Designing a minibinder against ATP synthase subunit delta

The target is ATP synthase subunit delta from Mollicutes, possibly a single domain of it.

Target sequence: MVLKDNVIDNWANALTKIAVKENKVKKMLEQAHVLIEVLKNKNEFVDILTFKSAHDEEKRIKIIDDTFSQFNIDEDIMNAFKILVHMQAFVNARDILKKLRGKLVELDNMTYGVVWSTEEISAAQIKEIEEKMSKKINKEVKLVNKIDTKLIAGIQVVVHNKVYDGSLRSKLDEMKYQVLKEK

Starting binder sequence: MSSDFNAILKRIVARLFARVARLADESGESITEEEMESLDRLLERLAESDNEEDLMELFVLLMAIVIRFAIERGERGEFDDDDDDDDDDDD

Co-folded model of the target and the binder:
Amino acid sequence: MVLKDNVIDNWANALTKIAVKENKVKKMLEQAHVLIEVLKNKNEFVDILTFKSAHDEEKRIKIIDDTFSQFNIDEDIMNAFKILVHMQAFVNARDILKKLRGKLVELDNMTYGVVWSTEEISAAQIKEIEEKMSKKINKEVKLVNKIDTKLIAGIQVVVHNKVYDGSLRSKLDEMKYQVLKEK
Amino acid sequence: MSSDFNAILKRIVARLFARVARLADESGESITEEEMESLDRLLERLAESDNEEDLMELFVLLMAIVIRFAIERGERGEFDDDDDDDDDDDD
Repeated sequence: MVLKDNVIDNWANALTKIAVKENKVKKMLEQAHVLIEVLKNKNEFVDILTFKSAHDEEKRIKIIDDTFSQFNIDEDIMNAFKILVHMQAFVNARDILKKLRGKLVELDNMTYGVVWSTEEISAAQIKEIEEKMSKKINKEVKLVNKIDTKLIAGIQVVVHNKVYDGSLRSKLDEMKYQVLKEK
Repeated sequence: MSSDFNAILKRIVARLFARVARLADESGESITEEEMESLDRLLERLAESDNEEDLMELFVLLMAIVIRFAIERGERGEFDDDDDDDDDDDD
């Protein structure tokens, strides 16, 4: 059964939400990339899993498990495959994975961080900082504001455990600390 | 009905053999000694009888080889992004 494009997109969206919720965007992206290649062309899995025969669904599910179990493929991807077999719609598996890959690539290109400040800053200020950081690290940056009353002044941006403080004075103070630091 | 499925399964397995051979030639992948031994054992059993369970086991083994090739090629960055190739073929 060939699914409509909006239904295929809904499948990809559901898997994307799971990837975000379970913090496995990178894992699922890598596996989607591999599986798109495996399912390429006139595909042997599609033929065997969609062939109308007297064989029951249980045997088709076993083929999926026997083939993929040794590769530690994400259980939500495997469950999606099994549901597609049940619906006689496995012909759509590659298209779902391609949409999933596109969505996960966008998320993997995004980087999350924290902007620490002594007082709450506006959404417009956060967006401005996001744009500056995006240019600096060549990735789309999303920031959340958190309050740290122990900051002496200003703001501090933390992305990937790196602290970004662009003031020249802070750089000179760090150099001074490095010179005075006991070895 | 079982003999019809076996005939189709043999054609699918033959395409898988061709796919493995093409991938080995084009991407420098090779099958392992363990994979070769497993193929040899399955082909010996299939020479004695044309049984569905052995054909399915052969399908699973060949697909696992294809998956392993894809994982290794992916680790080397050998996939391209123009995978809009549809299943339009000329056969």

Every structure and binding effect described here is a computational prediction, not a measurement.

Step 1 applies Met56Ile and Ile71Gln to the starting binder, our initial reference. With both in place, the binder is predicted to bind about as well as before. Both positions lie in its third helix. Met56 touches target Ile48 and Ile63, whereas the shorter, branched isoleucine reaches only Ile63. Gln71 keeps the contacts of Ile71 with target Val34 and Phe71, suggesting that a neutral polar side chain can be accommodated there. Neither mutation is kept.

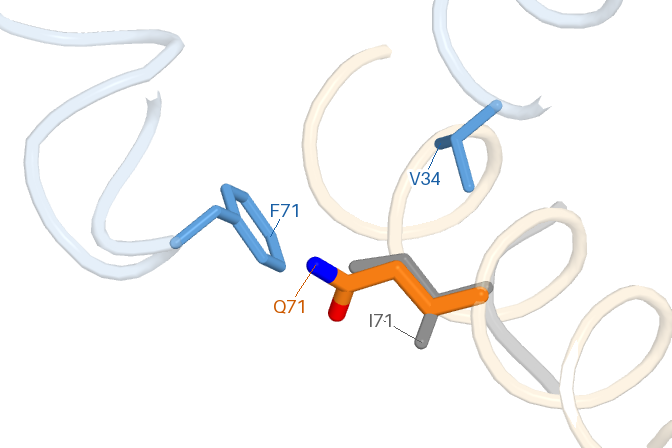
Ile71Gln beside target Val34 and Phe71, with the old side chain in gray, the new one in orange and target residues in blue. Each close-up shows one of several predicted models, with close polar atoms joined by dashes; the text goes by what most predictions agree on, which may be fewer bonds.

Step 2 pairs Ile71Gln with Phe79Val, which renders the binder less potent in the prediction. Phe79, in a binder loop, lies against target His33, Val34 and Glu37. The small valine only grazes His33, and the binder shifts on the target. Gln71 again meets target Val34 and Phe71, so the missing aromatic ring is the likelier cause, though the pair does not isolate it. The reference stands.

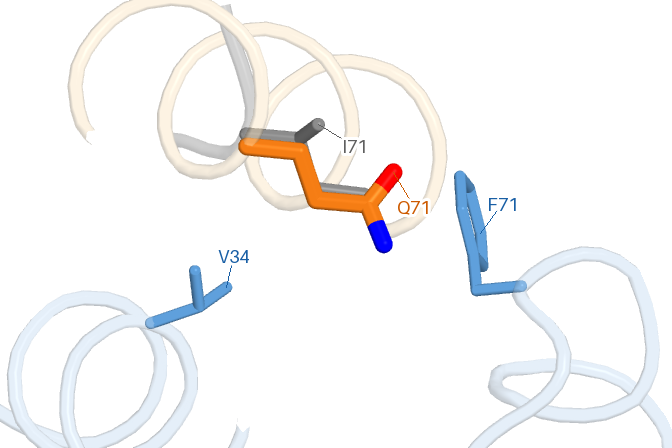
Ile71Gln with target Val34 and Phe71.

Step 3 is Ile12Leu, and predicted binding strength is higher than for the reference. Both side chains touch target Glu44, Asp47 and Ile48 from the binder's first helix, but their neighbours change. Binder Arg15 gains a salt bridge to target Glu44, and binder Phe5 reaches target Lys59. Meanwhile, hydrogen bonds disappear from binder Arg19 to the backbone of target Glu37 and Val38, and from binder Glu52 to target His55. Leucine branches farther from the backbone and suits helices better, so it may seat this helix more comfortably. This variant becomes the reference.

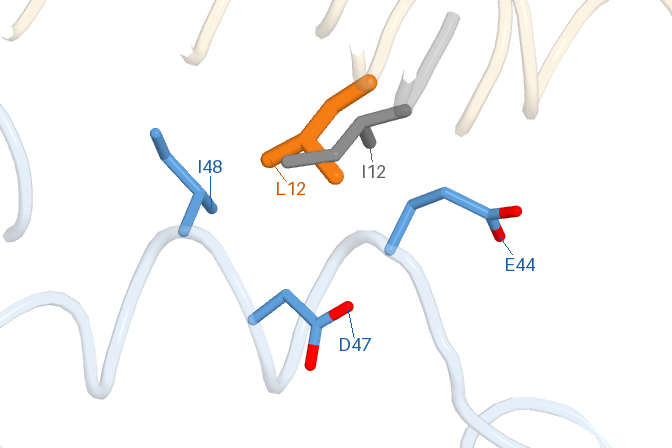
Ile12Leu with target Glu44, Asp47 and Ile48.

Step 4 introduces Gly74Tyr, and with it the binder is expected to bind about the same. Gly74, in the third helix, has no lasting contact with the target, while tyrosine reaches target Glu30, His33 and Val34. Covering more surface evidently need not bring a predicted gain. Glycine stays.

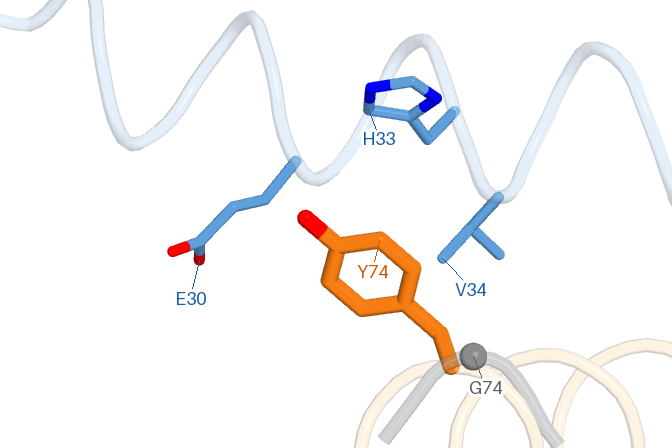
Gly74Tyr with target Glu30, His33 and Val34.

Step 5 combines Phe79Arg and Asp81Tyr, which lower the binder's modelled potency. Arg79 retains target His33 but gives up the contacts that phenylalanine makes with Val34 and Glu37. Tyr81, in the same loop, also touches His33, where aspartate had no steady partner. A flexible, charged chain is probably a poor substitute for a flat hydrophobic ring, although either mutation could contribute. Both are dropped.

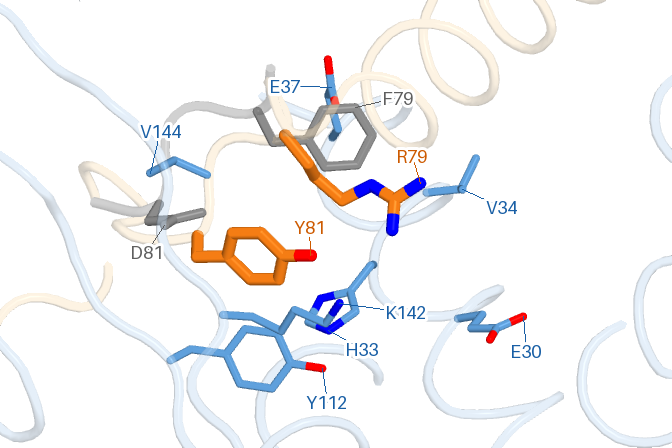
Phe79Arg and Asp81Tyr, with the old binder laid onto the new pose, near target residues including Glu30, His33, Val34 and Glu37.

Step 6 makes Ile8Leu and Glu52Leu, and computed binding strength seems level with the reference. In the first helix, Leu8 keeps the contact with target Phe51 and adds Ile48. In the third, Leu52 still touches target Lys59 but cannot form the salt bridge that glutamate does. Binder Val60 also picks up target Thr67. The gains and the loss may cancel, or each may matter little. The reference is unchanged.

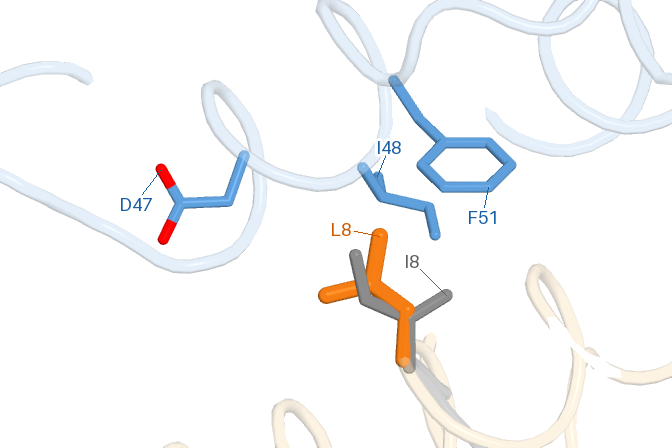
Ile8Leu with target Asp47, Ile48 and Phe51.

Step 7 brings in Phe79Arg and Asp86Ala, and with these the binder is predicted to bind less well. Position 86, in the fourth helix, has no steady target contact as either residue. Arg79 again holds only target His33, losing Val34 and Glu37, and a new salt bridge from binder Asp84 to target Lys40 does not make up the difference. Every variant that replaces Phe79 fares worse, which points to the ring, even though it is never changed alone. Neither mutation is kept.

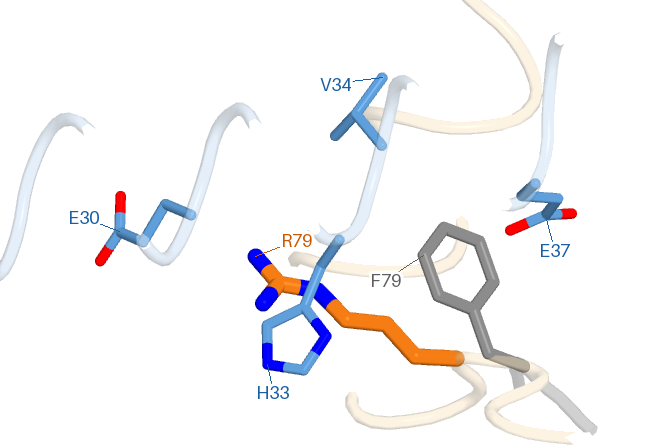
Phe79Arg with target Glu30, His33, Val34 and Glu37.

Step 8, Ile71Arg, renders the binder far less potent by prediction. Arginine still touches target Val34 and Phe71, as isoleucine does, but the binder moves, and its Asp81 forms a salt bridge with target Lys146. Since neutral glutamine appears tolerable in step 1, the likely trouble is a long, charged side chain against this hydrophobic patch. Ile71 remains.

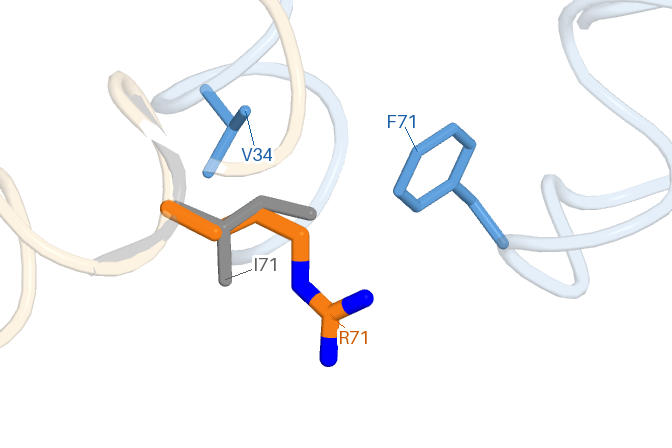
Ile71Arg with target Val34 and Phe71, the old binder laid onto the new pose.

Step 9 is Val60Ile, for which the expected binding strength matches that of the reference. Val60, in the third helix, rests against target Asp66, and the slightly larger isoleucine also meets Ile63 and Thr67. There seems to be room for the extra carbon but little reward for it, so valine is retained.

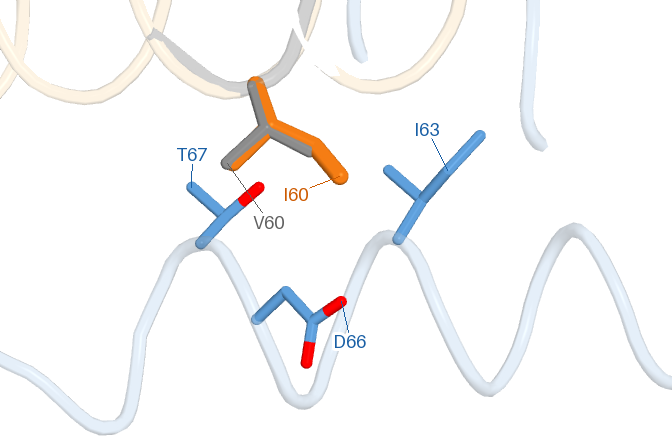
Val60Ile with target Ile63, Asp66 and Thr67.

Step 10 introduces Leu16Gln, and with it the binder is modelled to bind far worse. Leu16, in the first helix, lies against target Glu44. Glutamine forms a hydrogen bond to that residue instead, and binder Arg19 regains its backbone hydrogen bonds. However, binder Leu12 and Arg15 both lose target Asp47, and binder Phe5 loses target Lys59. A polar group here seems to unsettle the helix at a cost the hydrogen bonds cannot repay. Note that a charged target residue does not always call for a polar partner, since glutamate also has a nonpolar stem. The mutation is discarded.

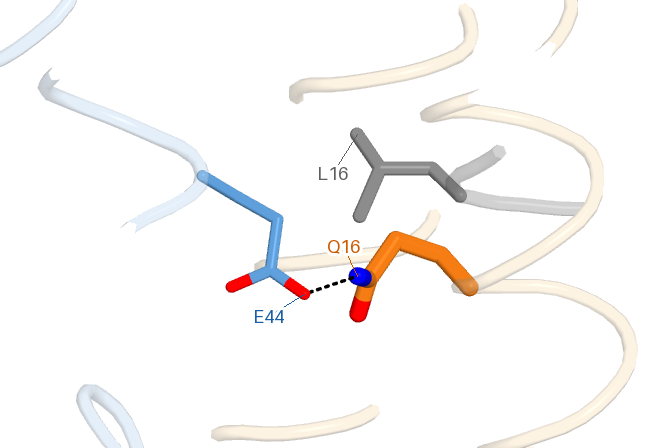
Leu16Gln with target Glu44.

Step 11, Leu16Gly, makes the binder less potent in the model. Glycine keeps only a faint contact with target Glu44, and binder Arg15 loses its salt bridge to that residue, although binder Met63 now touches it. Glycine both removes hydrophobic bulk and tends to destabilize helices. The penalty is smaller than for glutamine, perhaps because a gap costs less than a poorly placed polar group. Leu16 stays.

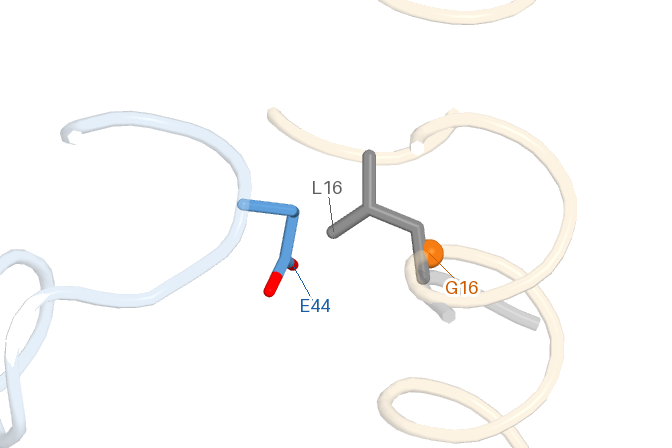
Leu16Gly with target Glu44.

Step 12 is Ile67Phe, and computed binding strength falls below that of the reference. From the third helix, Ile67 fits against target Val38, Phe68 and Phe71. Phenylalanine keeps these and extends to target Val34, Leu35 and Ile73, but binder Ile71 loses Val34. The ring is suitably hydrophobic, yet it may crowd a site that isoleucine already fills. The reference stands.

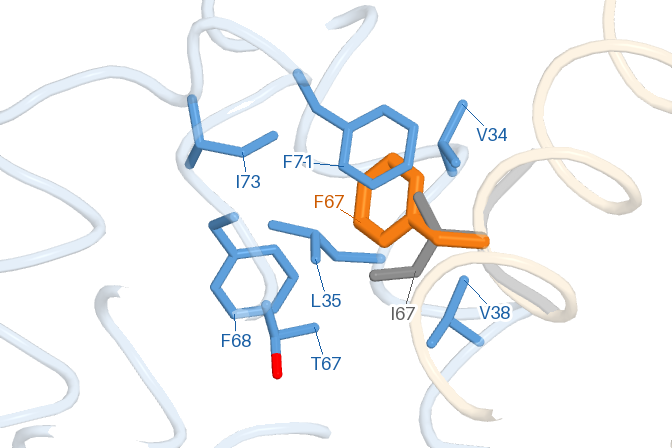
Ile67Phe among target Val34, Leu35, Val38, Thr67, Phe68, Phe71 and Ile73.

Step 13 combines Leu46Val and Ala64Gln, and with both in place the binder is predicted to bind better. Position 46, in the second helix, makes no lasting target contact before or after. In the third helix, Ala64 touches only target Phe71. Glutamine preserves that contact, adds Thr67 and donates a hydrogen bond to the backbone of target Asp66. This makes Gln64 the more plausible source of the gain, but an indirect effect of Val46 cannot be excluded. Both pass into the new reference.

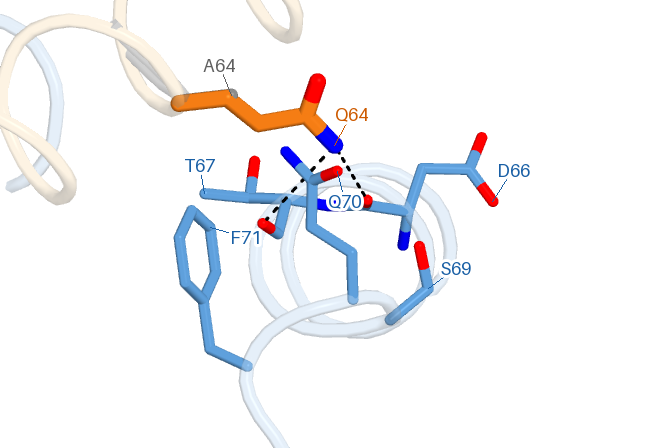
Ala64Gln with target Asp66, Thr67, Ser69, Gln70 and Phe71.

Step 14, Phe5Tyr, reduces the binder's predicted potency. Phe5, in the first helix, sits against target Ile48, Asp56 and Lys59, whereas tyrosine keeps Ile48 and trades the others for Phe51. Binder Met56 loses target Lys59 and Lys62, and the salt bridge from binder Arg15 to target Glu44 breaks. The added hydroxyl may force the ring into a position that fits less well with the surrounding side chains. Phe5 is retained.

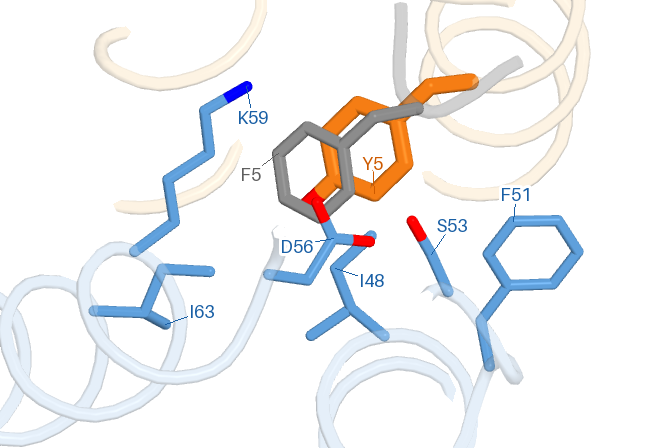
Phe5Tyr with target Ile48, Phe51, Ser53, Asp56, Lys59 and Ile63.

Step 15 applies Gly74Tyr to the current reference, and modelled binding strength seems level with it. As in step 4, tyrosine reaches target Glu30, His33 and Val34 where glycine has no steady contact. The same result in both backgrounds suggests that this extra contact is dispensable, and it is not adopted.

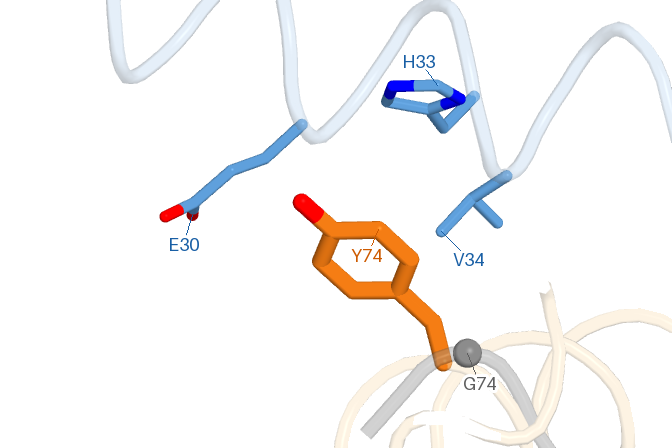
Gly74Tyr beside target Glu30, His33 and Val34.

Step 16 makes Asp86Glu, with which the binder is expected to bind much as before. Neither residue holds a contact with the target from the fourth helix, and the charge is preserved, so little change is unsurprising. Aspartate stays.

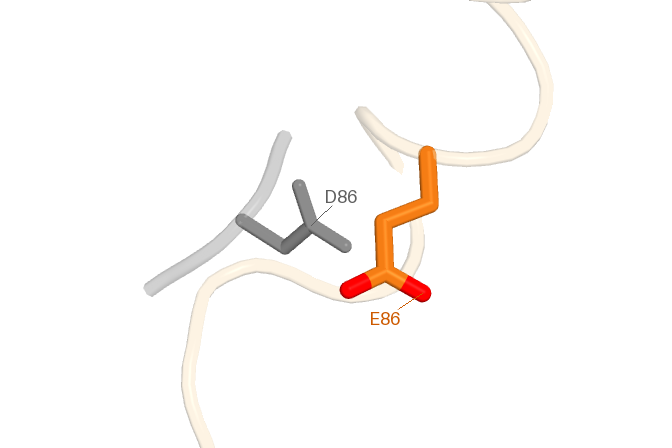
Asp86Glu, with the old binder laid onto the new pose and no target residue close enough to be drawn.

Step 17 pairs Phe5Tyr with Met56Ile, leaving the binder neither more nor less potent in the prediction. Tyr5 exchanges target Ile48, Asp56 and Lys59 for Phe51 and His55. Ile56 keeps target Lys59 and Ile63 but not Lys62, and binder Arg15 again loses its salt bridge to target Glu44. Because Phe5Tyr alone is unfavorable, isoleucine appears to offset it, though the contacts do not show how. Neither mutation is kept.

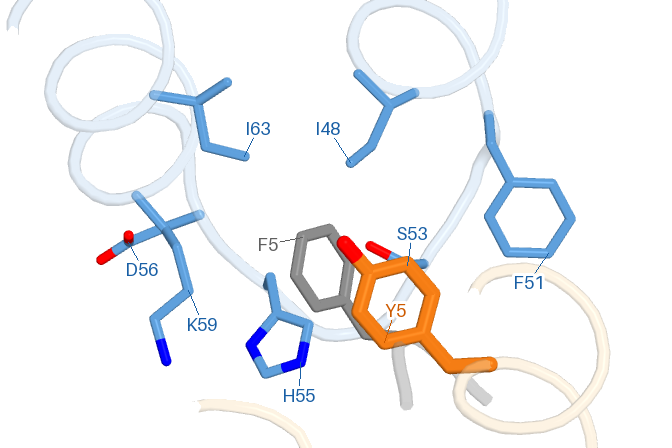
Phe5Tyr with target Ile48, Phe51, Ser53, His55, Asp56, Lys59 and Ile63.

The best design overall is the reference from step 13, carrying Ile12Leu, Leu46Val and Ala64Gln. It is predicted to bind far better than the starting binder, and its interface is modelled with confidence.

Final binder sequence: MSSDFNAILKRLVARLFARVARLADESGESITEEEMESLDRLLERVAESDNEEDLMELFVLLMQIVIRFAIERGERGEFDDDDDDDDDDDD

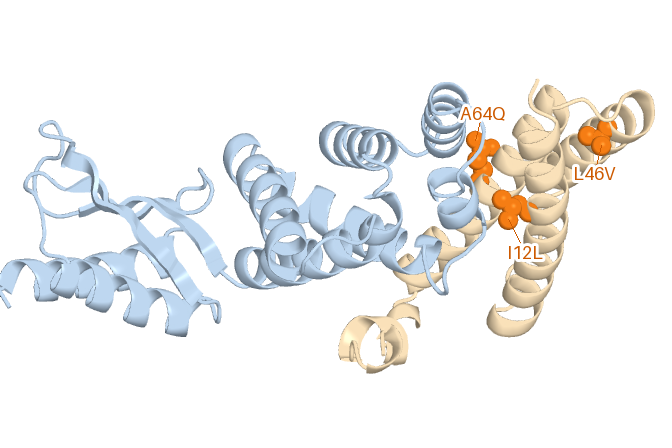
The final complex, with the target in pale blue, the binder in pale orange and the side chains that differ from the start as orange spheres.

For this target, the predictions favor a well-fitted hydrophobic face, built from the binder's first and third helices and bordered by polar contacts. On the first helix, they favor phenylalanine at 5 against target Ile48, Asp56 and Lys59, and leucines at 12 and 16 against the region around target Glu44. Binder Arg15 pairs with target Glu44 and Asp47, and binder Arg19 with Glu44, although neither arginine is tested by mutation.

On the third helix, the predictions favor isoleucines at 67 and 71 against the patch formed by target Val34, Val38, Phe68 and Phe71. They also favor glutamine at 64, within reach of the target Asp66 backbone, with the caveat that it arrives together with Val46. Binder Phe59 and Met63 cover target Phe45, and binder Arg73 pairs with target Glu37, but these too are untested. In the following loop, phenylalanine appears preferred at 79, against target His33, Val34 and Glu37.

The predictions argue most strongly against glutamine at binder position 16 and arginine at 71. They also disfavor glycine at 16, phenylalanine at 67, tyrosine at 5 on its own and, probably, a small or charged residue at 79. Added bulk at 60 or 74 brings no predicted benefit, so how well a side chain fits appears to matter more than how much of the target it touches.